# Designing a minibinder against a Caldilineaceae antibiotic biosynthesis monooxygenase

The target is an antibiotic biosynthesis monooxygenase from Caldilineaceae.

Target sequence: MTDRIRMVAEFTVKPENLAAFKRLVGQIVDLVARNEPDALSYEWFFNDDESICTILEVYKDVPAVNAHMANVGPTLYEIMDVAPMTLLHVCGAVPDEMKPTIASMGGTVHTPFAGITREFVAA

Starting binder: MSEDEIDDYKKQLKALLKAYDKAMRKIKKASKKGDDDDGEEISEKLWKKLRILRALLKFFLRFIEDKKKEDDDD

Predicted structure:
Amino acid sequence: MTDRIRMVAEFTVKPENLAAFKRLVGQIVDLVARNEPDALSYEWFFNDDESICTILEVYKDVPAVNAHMANVGPTLYEIMDVAPMTLLHVCGAVPDEMKPTIASMGGTVHTPFAGITREFVAA
Amino acid sequence: MSEDEIDDYKKQLKALLKAYDKAMRKIKKASKKGDDDDGEEISEKLWKKLRILRALLKFFLRFIEDKKKEDDDD
């Protein structure tokens, strides 16, 4: 539980790029579903007019983050080219040597402070 | 890790290198002619793309190191 890495990112999408953005997100979700059993949650959400897309991510640990970036890096690069990433928060205990790499992508690191996590119980 | 999974990750790495080469060609075109790094202004967008590509390559190296540790049976 303390090893989990959570991320939130925000992309600004212009109308002329919306169709391309949706296709690339479809591709990235398929890659995650196929290759990343340790990506525990990977969900994209639009605001009402589809001008802002938010992603919420949960990874088992730091190795799961590294696997994610290796698996989807080229697709994410294409997404960022058609929709600027305006926010990236990486939440969790990341190694110090990883922090400059996150910063060079435009992200910030946020360390654990307080909270609870509950497991879902299947019905 | 299976041979098919290794091939998939090699494909992703090759795609990153291709994107990096494309970004470098754009920087070369934006630079003034010459062999030195005289004060040619490269757009902030091109430098941001290089930073992102370099970060993605660093994550790929971390992934490889993680897999080496996973496969170490000793």

All structures here are models, and every effect on binding is a computed estimate that has not been tested in the laboratory.

## Trial 1: Leu50Val

Swapping Leu50 for valine in the binder's second helix is predicted to boost binding. Neither residue makes a steady contact with the target, so the interface offers no direct explanation. The shorter, branched side chain may change how the binder's own helices settle together, but that is conjecture. Val50 is kept in the parent sequence, the best design so far, on which each new trial is built and against which it is compared.

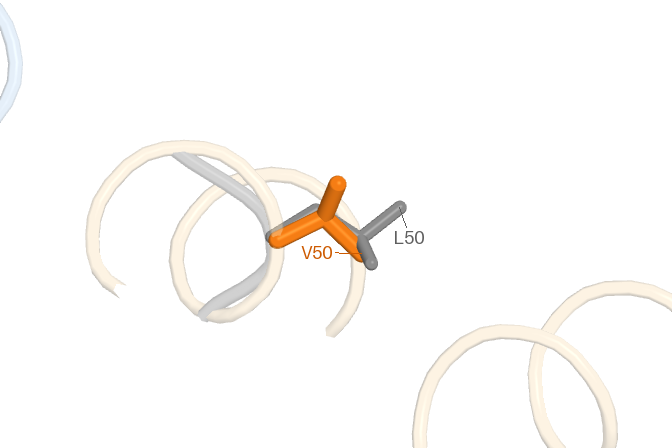
Leu50Val in close-up, with the old side chain gray and the new one orange; target residues, blue in these views, are too distant to appear here. Only one of the repeated predictions is pictured each time, with dashes for its possible hydrogen bonds; the text follows the consensus of the predictions, so the two can differ.

## Trial 2: Arg62Trp

With Arg62Trp, in the second helix, predicted binding is essentially unchanged. The arginine hydrogen-bonds to the target's Asn66 and lies against both Asn66 and Met98. Tryptophan gives up the hydrogen bond, but its broad ring keeps those neighbours and also reaches the target's Glu97 and Thr101. Meanwhile, binder Leu56 loses target Met105, and binder Phe59 loses Met98 and Met105. The gains and losses may roughly cancel, and the parent keeps its arginine.

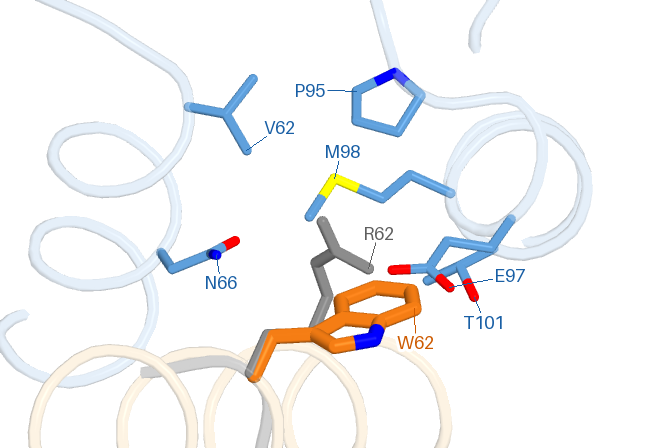
Arg62Trp with target residues Val62, Asn66, Pro95, Glu97, Met98 and Thr101.

## Trial 3: Tyr9Ala

The modelled interface deteriorates sharply when Tyr9, in the first helix, becomes alanine. The tyrosine rests on the target's Ala70 and Asn71, whereas alanine has no lasting contact at all. Binder Leu56 also comes away from target Met105. A methyl group probably cannot span the gap that the aromatic ring fills, so Tyr9 stays.

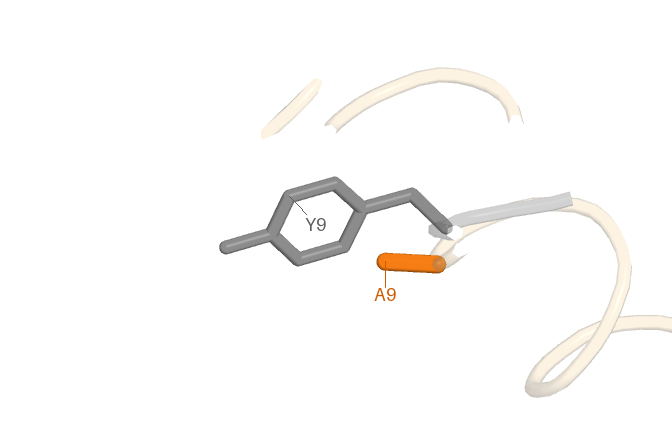
Tyr9Ala, with the old binder superimposed on the new pose and no target residue near enough to draw.

## Trial 4: Asp66Ala

Asp66Ala makes the binder much less likely to bind, by the model. Near the end of the second helix, the aspartate sits against the target's Pro63 and hydrogen-bonds to the target's Asn66. Alanine holds on to neither. A short carboxylate is a natural partner for an asparagine amide, and this pairing plausibly secures the end of the helix. The swap is dropped.

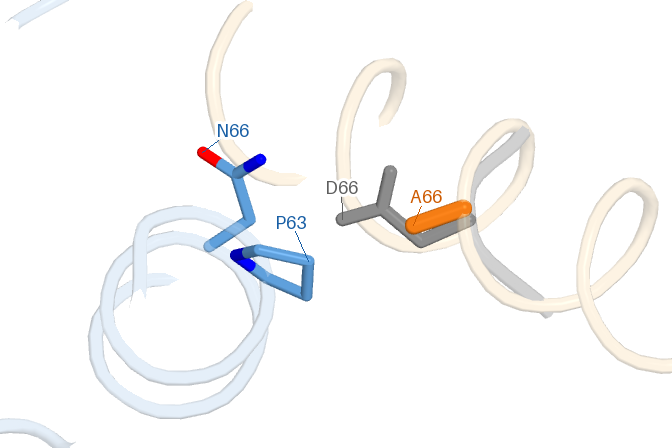
Asp66Ala beside the target's Pro63 and Asn66.

## Trial 5: Phe63Ala

Predicted binding is reduced by Phe63Ala, also in the second helix. The phenyl ring covers the target's Asn66, Ala67 and Ala70, while alanine reaches only Asn66. Small alanines on a target helix leave room for a large nonpolar group to lie close, which probably explains the fit. Binder Tyr9 also loses target Ala70 and Asn71, suggesting that Phe63 helps hold the first helix in position. The phenylalanine is retained.

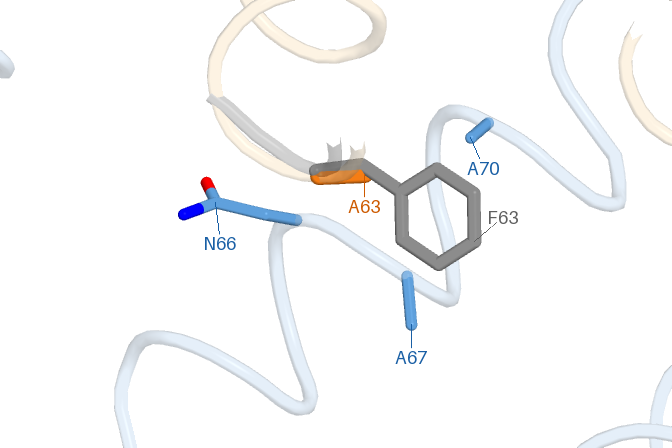
Phe63Ala with the target's Asn66, Ala67 and Ala70.

## Trial 6: Ser31His

Ser31His leaves predicted binding about where it was. This position in the first helix has no steady contact with the target, whether it carries a small hydroxyl or an imidazole ring. The extra bulk apparently neither helps nor hinders, and the parent sequence keeps serine.

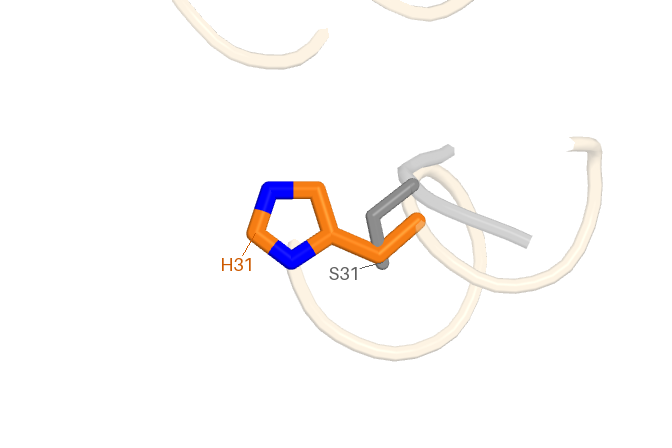
Ser31His, with no target residue close enough to be shown.

## Trial 7: Phe63Asn

Putting asparagine in place of Phe63 is predicted to diminish binding greatly. Like phenylalanine, it touches the target's Asn66, Ala67 and Ala70, but being in contact is not the same as being well matched. A polar amide set against methyl groups may shed water without gaining hydrogen bonds in return. The first helix also loosens: binder Tyr9 loses target Ala70 and Asn71, and binder Gln12 loses Asn71. Together with the alanine result, this points to a need for nonpolar bulk, and Phe63 remains.

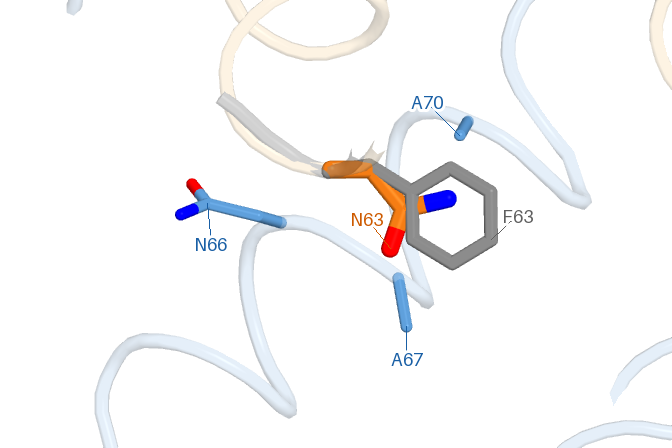
Phe63Asn against target residues Asn66, Ala67 and Ala70.

## Trial 8: Ile27Ala

The modelled interface improves with Ile27Ala, in the first helix. Neither isoleucine nor alanine steadily touches the target, so the contacts do not account for the gain. Alanine favours helices more than isoleucine does and takes up less room, and either property might help the binder adopt a suitable shape. Ala27 joins Val50 in the parent sequence.

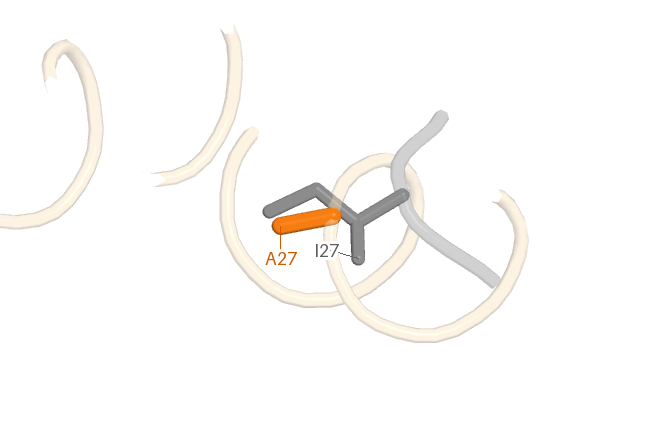
Ile27Ala, which lies too far from the target for any of its residues to be drawn.

## Trial 9: Phe59Leu

By the model, the Phe59Leu variant is far less likely to bind. In the parent, this ring on the second helix nestles among the target's Met69, Met98, Thr101 and Met105. With leucine, the binder cannot be placed reliably, so there are no new contacts to interpret. Flexible methionine side chains mould well around aromatic rings, and leucine, though also hydrophobic, may be too small and the wrong shape to fill this site. The parent keeps Phe59.

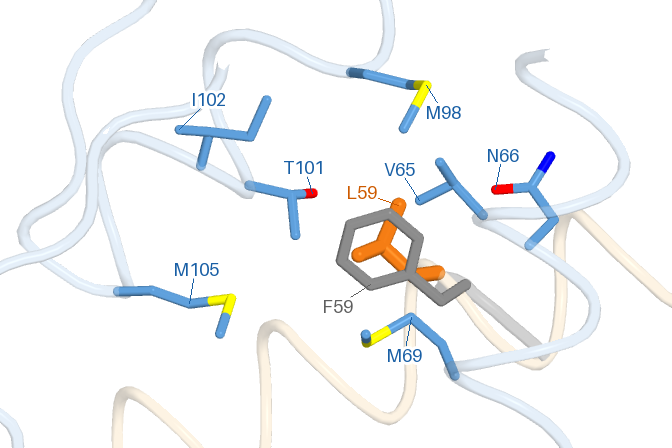
Phe59Leu among the target's Val65, Asn66, Met69, Met98, Thr101, Ile102 and Met105.

## Trial 10: Phe63Ala

Tried on the parent that now carries Ala27, Phe63Ala again reduces predicted binding. As before, alanine keeps the target's Asn66 but gives up Ala67 and Ala70. This time binder Tyr9 loses target Asn71, and binder Asp8 loses both its salt bridge to target Arg34 and its hydrogen bond to target Asn35. The details differ, but each swap at position 63 disturbs the first helix, which supports the idea that the ring steadies more than its own patch. Alanine is not adopted.

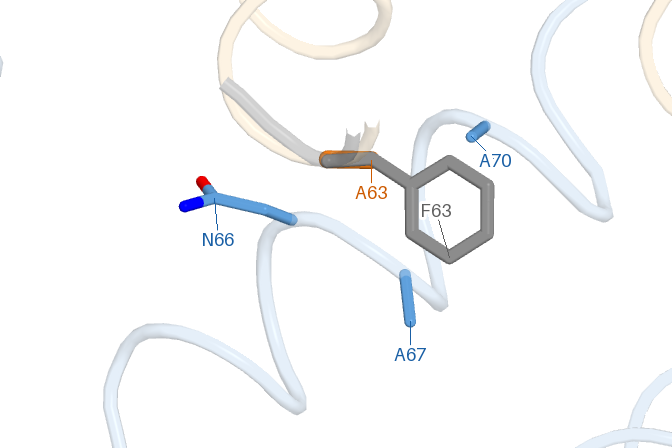
Phe63Ala in the Ala27 background, with target Asn66, Ala67 and Ala70.

## Trial 11: Arg62Trp

On the current parent, Arg62Trp causes the modelled interface to deteriorate severely. Tryptophan now touches only the target's Asn66, losing arginine's hydrogen bond and its contact with Met98 without picking up Glu97 or Thr101. Binder Asp8 also loses its hydrogen bond to target Asn35, and binder Leu56 leaves target Met105.

The same swap is neutral in trial 2, where the ring finds extra surface to cover. The parents differ only at position 27, and the contacts do not reveal why that should matter. Tryptophan seems at best an unreliable substitute, and arginine stays.

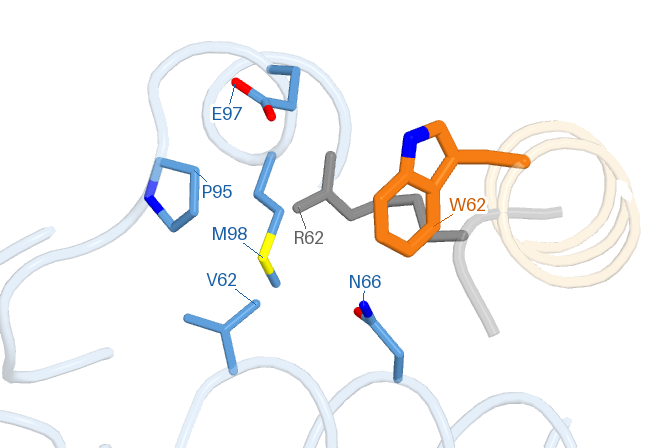
Arg62Trp in the Ala27 background, with target Val62, Asn66, Pro95, Glu97 and Met98.

## Trial 12: Asp66Arg

Asp66Arg is predicted to diminish binding drastically. The aspartate's contact with target Pro63 and hydrogen bond to target Asn66 give way to a complex with no dependable pose. Arginine is much longer, reverses the charge, and donates hydrogen bonds where aspartate accepts them. Since alanine also fares badly, the site probably calls for a compact acceptor, though these swaps do not separate size from charge. Asp66 is kept.

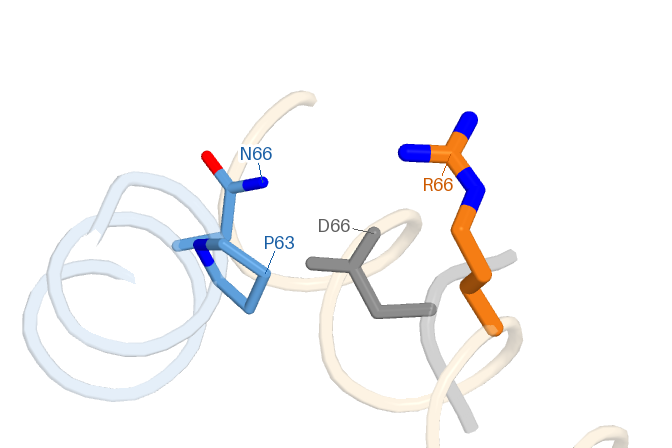
Asp66Arg near the target's Pro63 and Asn66, with the variant overlaid on the earlier design's pose.

## Trial 13: Asp8Glu

Predicted binding is effectively unchanged by Asp8Glu, early in the first helix. Both acids form a salt bridge with the target's Arg34 and a hydrogen bond with its Asn35. The carboxylate is preserved, and the flexible arginine can presumably accommodate the extra methylene. With nothing gained, the parent sequence retains aspartate.

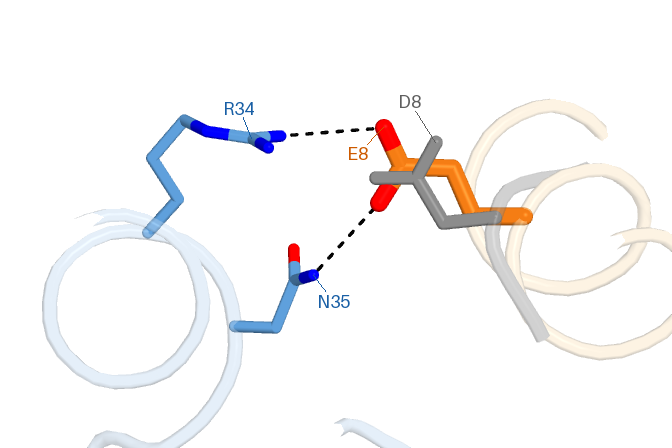
Asp8Glu with the target's Arg34 and Asn35.

## Trial 14: Arg62Ser

Replacing Arg62 with serine leaves the binder much less likely to bind, by the model. The variant has no trustworthy placement on the target. Serine can form hydrogen bonds, but it is probably too short to reproduce arginine's bond to target Asn66 or its packing against target Met98. Read alongside the tryptophan trials, this suggests that the position needs reach, most dependably supplied by a long chain with a polar tip. Arg62 remains.

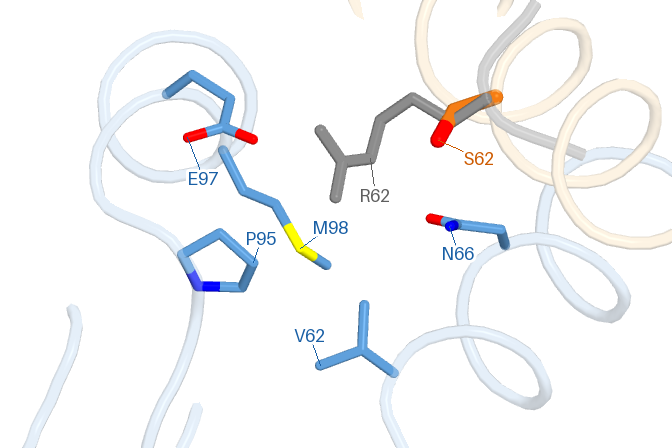
Arg62Ser overlaid on the earlier design's pose, with target Val62, Asn66, Pro95, Glu97 and Met98.

## Trial 15: Tyr9Gln

Tyr9Gln reduces predicted binding. Glutamine is longer than alanine and can hydrogen-bond, yet it too makes no steady contact in place of tyrosine's packing on target Ala70 and Asn71. Both results suggest that the broad, rigid ring is what suits this surface, and that a flexible polar chain is not enough. Tyrosine is retained.

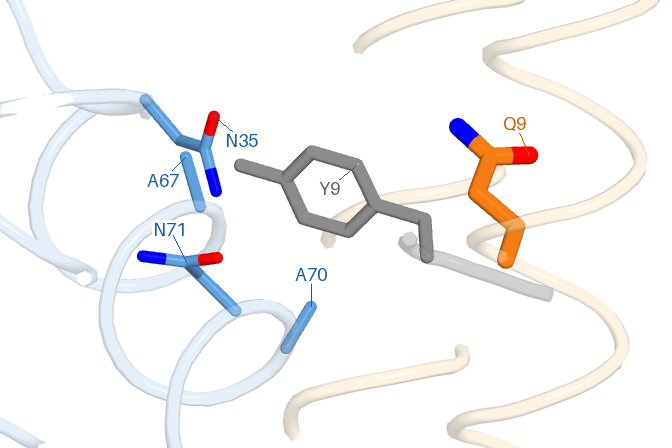
Tyr9Gln with target residues Asn35, Ala67, Ala70 and Asn71.

## Trial 16: Leu53Ile

The modelled interface deteriorates badly with Leu53Ile, in the second helix. Leucine leans on the ring of the target's Tyr77, while the isoleucine variant yields no convincing pose. The side chains are isomers, so shape is a likelier cause than hydrophobicity. Isoleucine branches next to the backbone, which may crowd the helix or misdirect the atoms that should meet the ring. Leu53 stays.

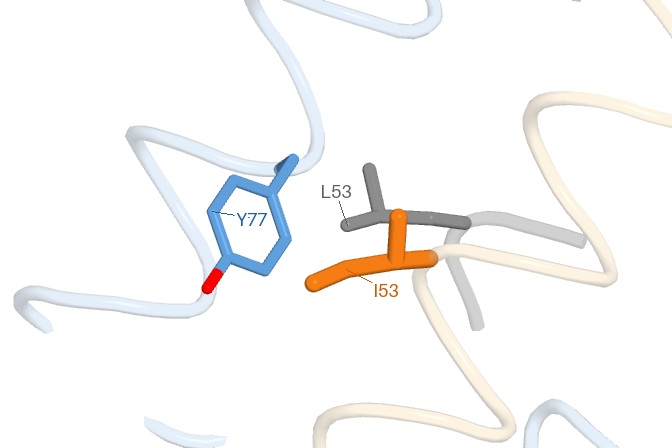
Leu53Ile next to the target's Tyr77.

## Trial 17: Leu56Val

Predicted binding is greatly reduced when Leu56 becomes valine. One helical turn from Leu53, this leucine contacts the target's Gly73 and Met105; with valine, the binder's position becomes uncertain. Glycine has no side chain, so a partner must reach right down to the target's backbone. Valine, shorter and branched near its base, probably falls short, and the swap is set aside.

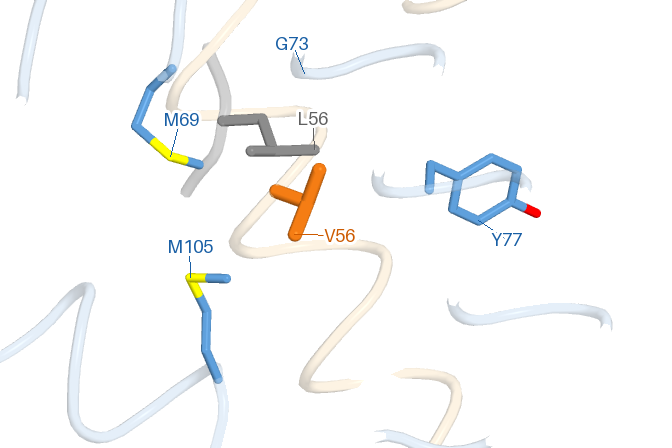
Leu56Val with the target's Met69, Gly73, Tyr77 and Met105.

## Trial 18: Ala23Leu

Ala23Leu, in the first helix, is predicted to diminish binding substantially. Alanine only grazes the target's Tyr77, and leucine does no more despite its size. Elsewhere, binder Asp8 loses its salt bridge to target Arg34, and binder Phe59 loses target Met105. The local contacts do not explain these losses, although added bulk might shift the binder's helices. Alanine is kept.

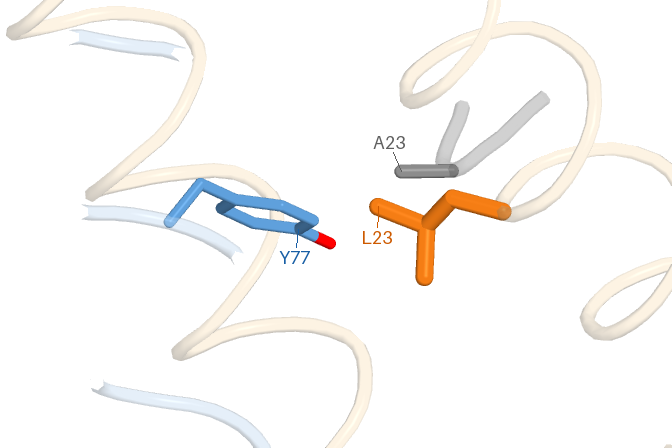
Ala23Leu near the target's Tyr77.

## The final design

The best design overall carries Leu50Val and Ile27Ala. It has a confidently modelled interface and is far more likely to bind than the starting design, by the model. Each swap helps when introduced, although neither position steadily contacts the target.

Final binder: MSEDEIDDYKKQLKALLKAYDKAMRKAKKASKKGDDDDGEEISEKLWKKVRILRALLKFFLRFIEDKKKEDDDD

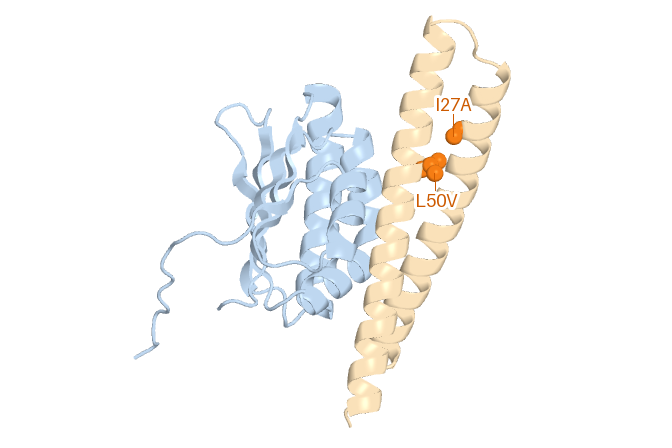
The whole final complex, with the target pale blue, the binder pale orange and the side chains that differ from the start as orange spheres.

## What this target wants from a binder

The predictions favor a hydrophobic helical face with closely fitted side chains. On the binder, that means aromatic Phe59 among the target's Met69, Met98, Thr101 and Met105, Leu56 over Gly73 and Met105, and Leu53 against Tyr77. Binder Phe63 and Tyr9 supply broad rings for the target stretch from Asn66 to Asn71.

Around this core, the models favor specific polar partners: the binder's long Arg62 and compact Asp66 both hydrogen-bond to target Asn66, and either acid at binder position 8 pairs with target Arg34 and Asn35. Binder Lys49 also forms a salt bridge with target Asp81, and binder Gln12, Ala15, Ile52, Ala55 and Phe60 add packing, but no trial tests these positions.

The predictions argue against replacing the rings with smaller or polar side chains, putting beta-branched residues at binder positions 53 and 56, exchanging Arg62 or Asp66, and adding bulk at position 23. The computed gains come from smaller side chains at binder positions 27 and 50, so the favored approach is to preserve the contact face and explore the scaffold that supports it.